Ribonuclease M5 posed a mixed chemical problem. At the site in question, aromatic and aliphatic side chains lay among lysines and arginines, so a binder had to accommodate greasy surface and positive charge side by side. The starting design was a three-helix minibinder of 73 residues. Every structure and outcome here reflects a computer model's reading of the interface, not an experiment.

Target sequence: MKKIKEIIVVEGKDDISKVKSAFDCDVIATNGTHFSKDLIKKLKQANKKCGIIVFTDPDYSGNKIRNIINKFIPNCKNAYIKRSLALKGNNVGVENAKIEDIIDAIESAKVTISQPSETITLFDLTSLSINGQNNSKVIREKLCDYFKIGYCNSKQFLKRINSYRITKEELVFALEQIKEKEN

Starting binder: SKEELEALEADFDAAMEAHMERDEPREEELLAMFENDSDDEDFQELMNRYLNSNLGYVVEREQAVDAAEEELQ

Backbone model:
Amino acid sequence: MKKIKEIIVVEGKDDISKVKSAFDCDVIATNGTHFSKDLIKKLKQANKKCGIIVFTDPDYSGNKIRNIINKFIPNCKNAYIKRSLALKGNNVGVENAKIEDIIDAIESAKVTISQPSETITLFDLTSLSINGQNNSKVIREKLCDYFKIGYCNSKQFLKRINSYRITKEELVFALEQIKEKEN
Amino acid sequence: SKEELEALEADFDAAMEAHMERDEPREEELLAMFENDSDDEDFQELMNRYLNSNLGYVVEREQAVDAAEEELQ
């Protein structure tokens, strides 16, 4: 079992045991509605000492928790898992995922891209034909797989690309790689 | 059908976009309250509202997409 220095931040207690079955690591649970100032201070300190990796459920609720943590700690790392890999019926959660998929998500998050020189805009996405096309969802899914950033709708995609500090140049390169491999 | 799934996904994406516009000002307010060391109870109330805000409209559409994807397996 691989040991990692980063502290993994999850939503609930069932996620703790699942992540600990994949890695020898420390895990902090946010535990829902008691997302306090003290928790934020704890997460900031953890990020300074060891680094944190945010790994919440790939649903709307989990994305809100991720977004607020990223607002308070903009240099934290983020692990993403495809929603289809964490879905069982109507139950979405990291606890439903296979160990190998959890390992892939967290290993991908540990690779941090350097600070970009500029923010990608909605205009940039439209200019690259990532928005407003019949196949825009398919392209977004392929880009999410390339960058290993997980669940993406159109609005979330823009925010996550910038949160990962992916540059416009890297986005163009990824898009070219995806188009080279198409059908 | 695949066309029905694509329509449900588009409806969900539109609902998400509308709610993200509402969420972002609340996120900024929470950051400002934290940075200004605002009253703990005021901070906690806004954080609880942010995390627990009723998004039945979005959740219903999220669940509809999930169900349609499951049927197409």

Each mutant was made from the best design so far and compared with it. Substitutions were always in the binder and were carried forward only when the mutant ranked higher.

## Mutant 1

F34->Y + D37->A changed a ring nestled against target K37, I40, K41, K44 and F72, and an acid paired with target K37. The mutant ranked lower. Tyrosine no longer reached target K41, and alanine gave up the salt bridge. The added hydroxyl may have fitted poorly among hydrocarbon side chains and lysine stems, though its effect was not isolated.

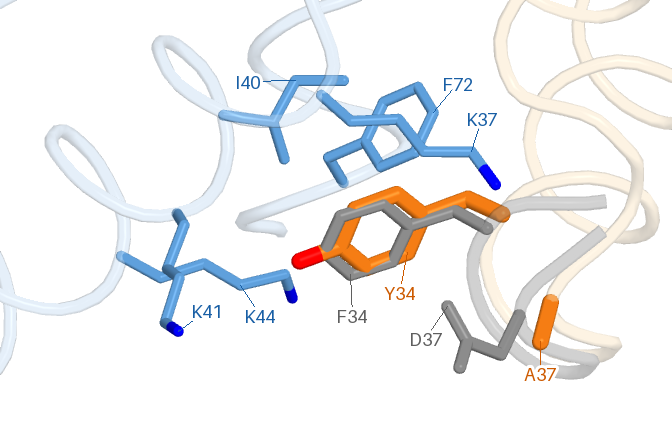
F34->Y + D37->A beside target K37, I40, K41, K44 and F72, with old side chains gray, new ones orange and target residues blue. In every panel, a dashed line is a polar contact in that particular model; only those that persist from model to model count as bonds in the text.

## Mutant 2

In E21->R + A67->W, the original residues only grazed target K155 and N90, respectively. The pair was predicted to be very harmful. Neither replacement made a lasting contact, the binder shifted, and its D23 lost bonds to target Y60 and K64. Charge repulsion near the lysine or the bulk of tryptophan could have displaced it.

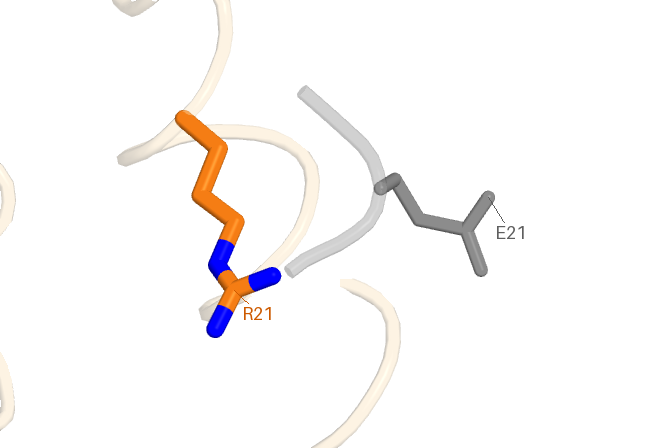
E21->R, with the old binder laid onto the new pose and no target residue near enough to draw.

## Mutant 3

D13->L + L30->W + S38->D replaced an acid brushing target N153, a leucine against target I68, and a serine whose backbone hydrogen-bonded to target K37. This combination ranked lower. The new leucine met target Y151 and tryptophan spread over target I68, K71 and F72, but the backbone bond vanished and the pose moved. Extra hydrophobic contact apparently did not make up for the disturbed fit.

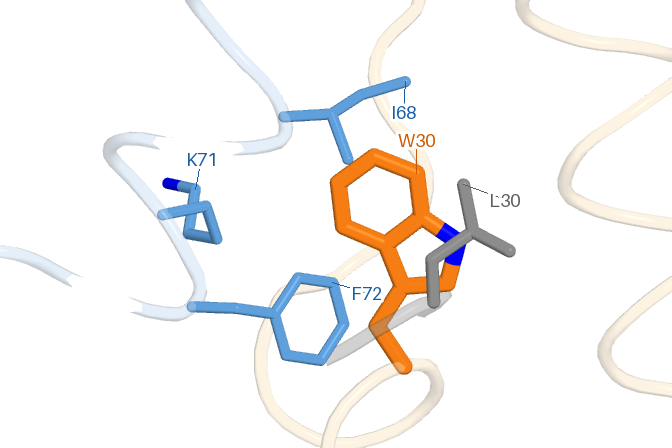
L30->W with target I68, K71 and F72.

## Mutant 4

E24->A + F34->L altered an acid with no steady partner and the ring lying against target K37, I40, K41, K44 and F72. Together they were predicted to be harmful. Alanine made no contact, and leucine retained only target K37 and F72. The smaller side chain probably left part of the patch uncovered.

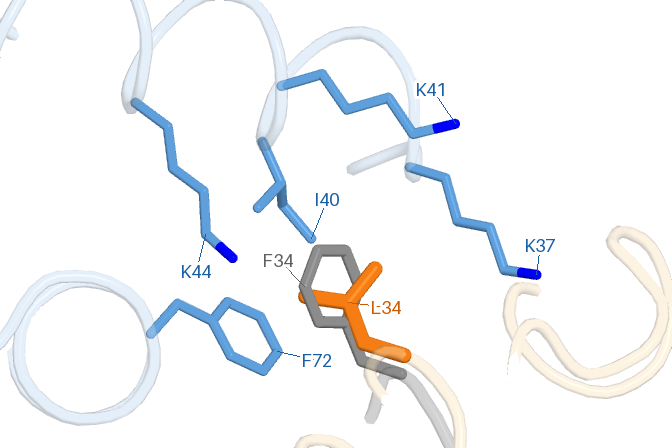
F34->L with target K37, I40, K41, K44 and F72.

## Mutant 5

Before Q44->F + V58->G + A67->N, glutamine hydrogen-bonded to the backbone of target F35, valine rested on target Y60, and alanine skimmed target N90. The mutant ranked far lower. It could not be placed reliably, so its contacts were unknown. Phenylalanine cannot supply glutamine's hydrogen bond, and glycine both removes packing and weakens helices; either might have contributed.

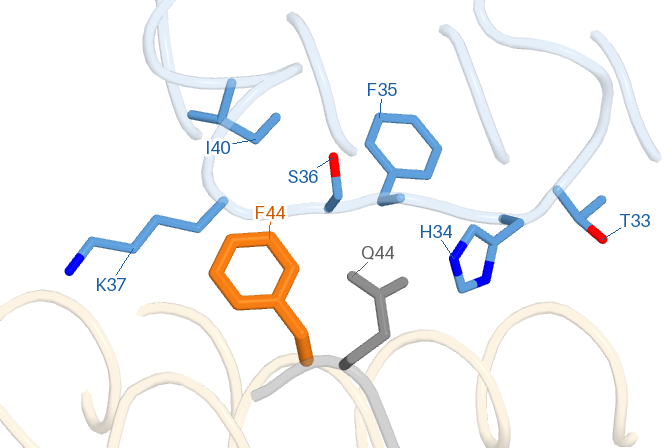
Q44->F with target T33, H34, F35, S36, K37 and I40.

## Mutant 6

E9->A + E62->N + E69->K removed three acids. Binder E62 formed a salt bridge with target R83, lay against target D59 and bonded to the backbone of target Y60. Binder E9 hardly reached target K137, and binder E69 had no stable partner. The set was predicted to be strongly harmful. None of the replacements held a contact, and binder D66 also lost its bridge to target R83. Losing the network around binder E62 was a plausible but unisolated cause.

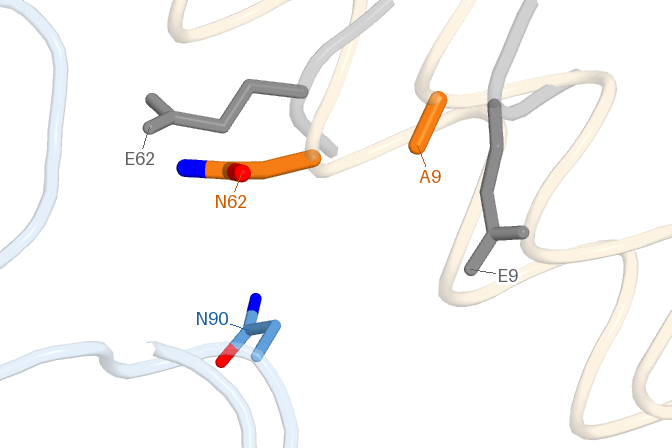
E62->N + E9->A with target N90, the old binder laid onto the new pose.

## Mutant 7

Y50->Q + L51->S changed neighbours in the second helix. Tyrosine hydrogen-bonded with target K64 and leaned on it and target I68, while leucine covered target F35 and I65. The result ranked far lower, and no dependable binding arrangement emerged. Smaller polar side chains probably could not bury this hydrophobic stretch of the target.

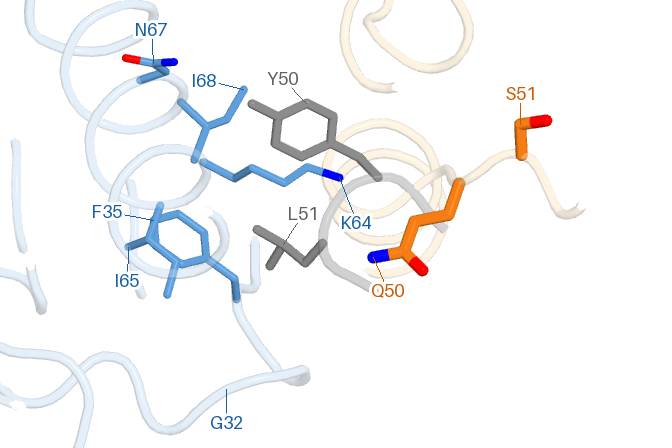
Y50->Q + L51->S laid onto the earlier pose, near target F35, K64, I65 and I68.

## Mutant 8

H19->W + L31->W enlarged a histidine just within reach of target Y60 and a leucine against target K71 and F72. These substitutions were predicted to be very harmful. Yet binder W19 packed against target Y60 and K64, binder W31 kept leucine's partners, and only the packing of binder D40 on target K37 disappeared. The contacts did not explain so large a drop.

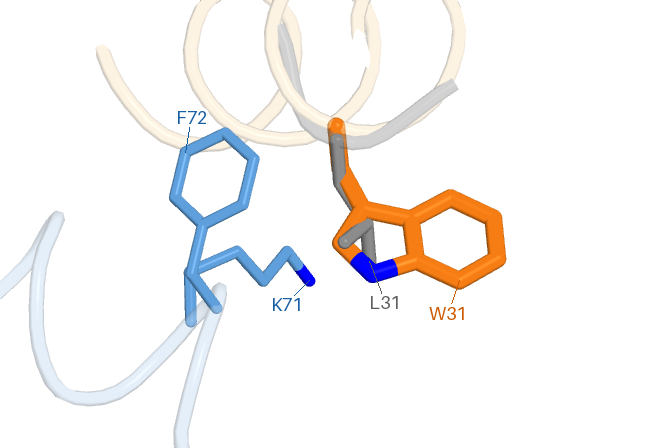
L31->W with target K71 and F72.

## Mutant 9

F34->R + A67->I + E70->A replaced the ring on the patch around target I40 and F72, plus residues grazing target N90 and G89. The mutant ranked lower. Arginine stayed on target F72 and bonded to the backbone of target K71, but left the rest of the patch as the binder shifted. Isoleucine remained marginal, and alanine settled on target G89. A positive side chain likely suited the lysine-rimmed patch poorly.

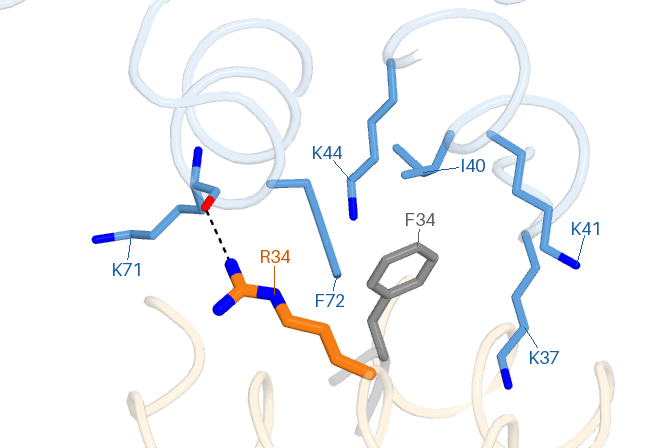
F34->R with target K37, I40, K41, K44, K71 and F72.

## Mutant 10

In M20->V + L30->R + V58->L, methionine had lightly touched target N153, Q156 and K159, leucine had sat on target I68, and valine on target Y60. The combination ranked much lower and gave no trustworthy pose. Putting arginine against a hydrophobic residue in a lysine-rich helix may have been costly, but the other substitutions could share the blame.

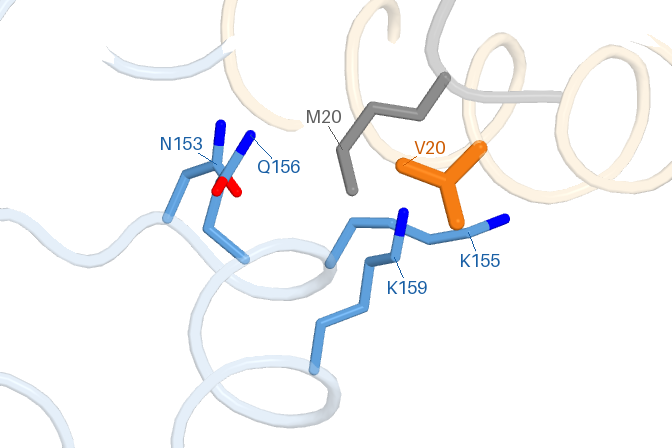
M20->V laid onto the earlier pose, with target N153, K155, Q156 and K159.

## Mutant 11

L31->K + D37->E exchanged the leucine on target K71 and F72 and lengthened the acid paired with target K37. The change was predicted to be harmless, though no gain. Lysine kept both of leucine's partners, presumably through its hydrocarbon stem. Glutamate scarcely reached target K37, suggesting that this loop salt bridge was dispensable.

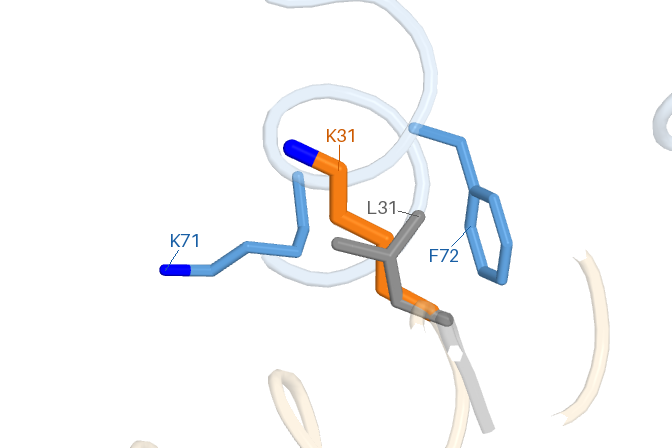
L31->K with target K71 and F72.

## Mutant 12

D66->N + E69->M replaced two acids in the third helix. The first bridged to target R83 and touched target L87, while the second had no steady contact. The mutant ranked higher and became the best design so far. Asparagine held target R83 through a hydrogen bond and stayed on target L87, while methionine lay across target R83, S84 and L87. The pair probably added buried surface while preserving a polar link, and both were carried forward.

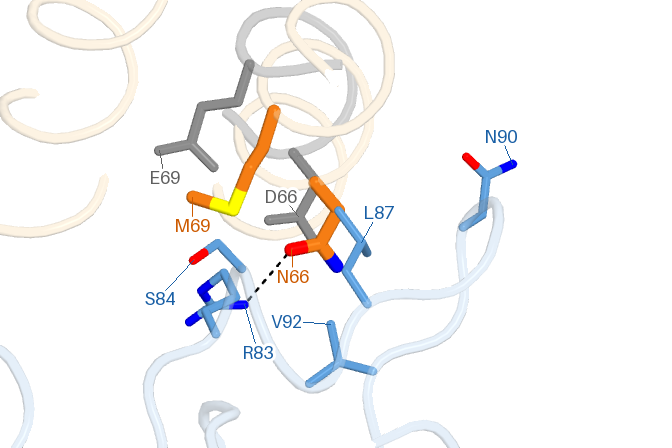
D66->N + E69->M with target R83, S84, L87, N90 and V92.

## Mutant 13

D23->N + F43->E altered an acid that now only brushed target Y60 and K64, and a ring set against target K37, I40 and F72. The pair was predicted to be severely harmful. Asparagine made no stable contact. Glutamate formed a salt bridge with target K37 but lacked the ring's packing, and binder E27 and E28 lost contacts with target K71. An ion pair seemed a poor trade for hydrophobic cover.

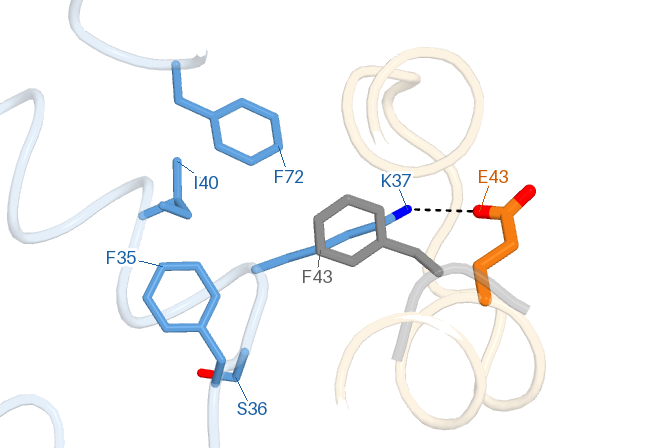
F43->E with target F35, S36, K37, I40 and F72.

## Mutant 14

Y50->F + N66->A changed the tyrosine on target K64 and I68 and the asparagine on target R83 and L87. This mutant ranked lower. Phenylalanine kept the packing but lost the hydrogen bond to the backbone of target K64. Alanine made only faint contacts, and binder E62 lost its bridge to target R83, although binder E9 gained one. Either deleted polar group may have helped position the helices.

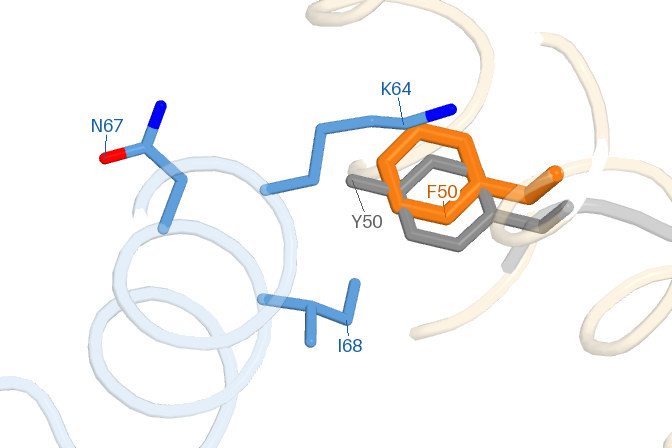
Y50->F with target K64, N67 and I68.

## Mutant 15

L31->Q + E70->L replaced the leucine on target K71 and F72 and a glutamate resting on target G89. The substitutions were predicted to be harmful. The new leucine reached target L87 as well, but glutamine only skimmed target F72, and binder E27 came off target I68 and K71. Glutamine perhaps offered too little hydrocarbon where leucine and lysine had both sufficed.

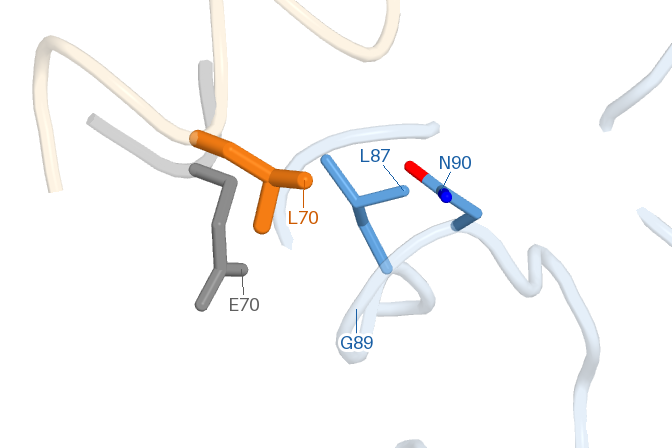
E70->L with target L87, G89 and N90.

## Mutant 16

D37->S + N52->A removed the loop acid paired with target K37 and an asparagine at the edge of target T33. The ranking was essentially unchanged. Serine hardly touched the lysine and alanine had no steady partner, again implying that the loop salt bridge mattered little.

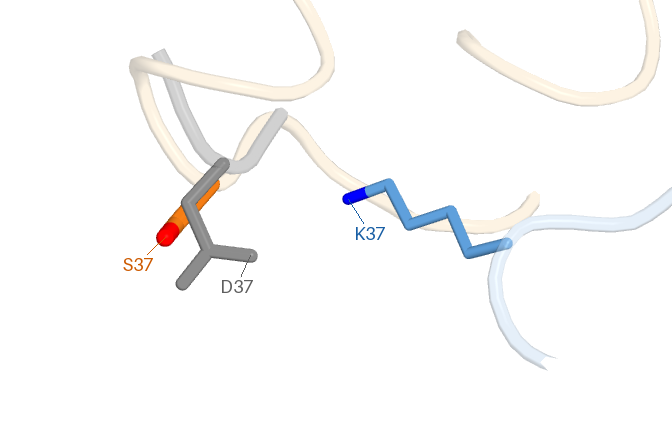
D37->S with target K37.

## Mutant 17

D37->G + D40->E + E60->A changed both acids bridging to target K37 and one with no lasting contact. The set was predicted to be harmless but was not kept. Glycine barely met that lysine, and the new glutamate lay against it without a salt bridge. Elsewhere, binder D13 and E21 paired with target R160 and K159, respectively, possibly offsetting any loss.

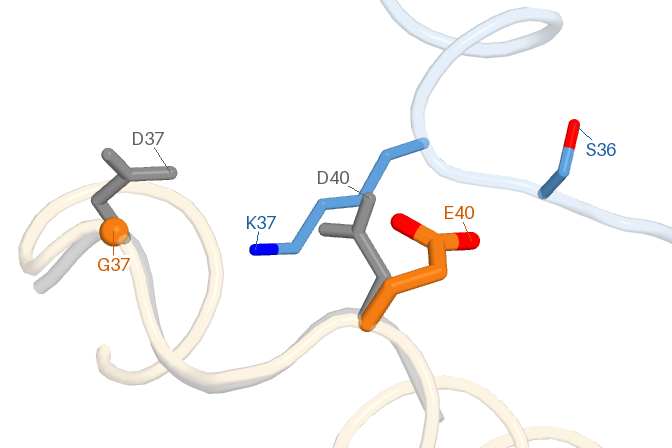
D37->G + D40->E with target S36 and K37.

## Mutant 18

In A10->D + M16->E + E70->D, alanine had grazed target K137, methionine had lain on target Y60, and glutamate on target G89. The combination was predicted to be helpful, and all three were kept. Binder D10 formed a salt bridge with target K137, binder E16 stayed on target Y60 while hydrogen-bonding to target N63, and binder D70 remained on target G89. The gain likely came from adding polar links without sacrificing packing, though no substitution was tested alone.

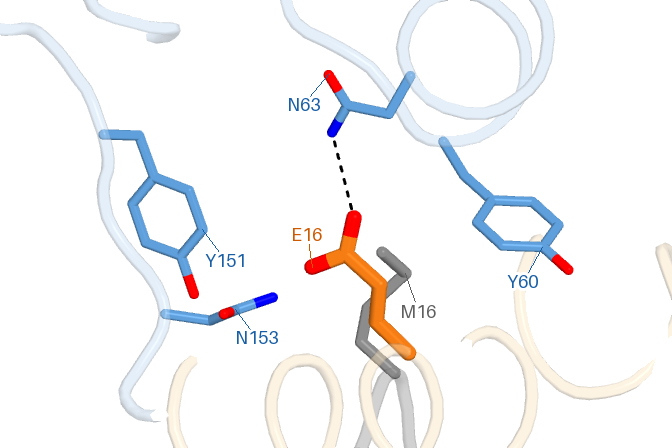
M16->E with target Y60, N63, Y151 and N153.

## What the predictions favored

The best design overall was mutant 18, which carried A10->D + M16->E + D66->N + E69->M + E70->D. It ranked far higher than the start, and its interface was predicted with confidence.

Final binder: SKEELEALEDDFDAAEEAHMERDEPREEELLAMFENDSDDEDFQELMNRYLNSNLGYVVEREQAVNAAMDELQ

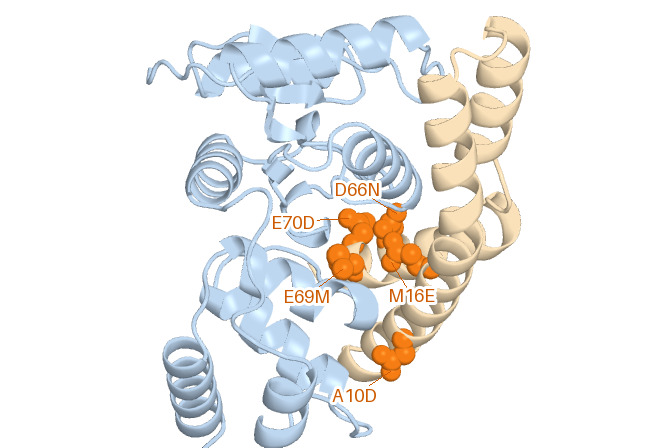
The final complex, with the target pale blue, the binder pale orange and side chains that differ from the start as orange spheres.

Because every mutant combined substitutions, preferences at single positions remain inferences. The predictions favored keeping a hydrophobic centre: phenylalanines at binder positions 34 and 43 against target I40 and F72, and binder L30, Y50 and L51 along target K64, I65 and I68. Binder position 31 appeared to need a moderately sized hydrocarbon surface, which leucine or lysine could supply.

Around that centre, they favored side chains matched to nearby partners: binder D10 by target K137, binder E16 by target Y60 and N63, binder E62 and N66 by target R83, and binder M69 over target L87. The loop acid at binder position 37 was replaceable.

They disfavored mutants that put charged or small polar residues into the hydrophobic centre, introduced tryptophan or arginine, or removed hydrogen-bonding groups aimed at the target backbone. The best predicted binding came from leaving the central packing intact and adding suitable contacts at its edges.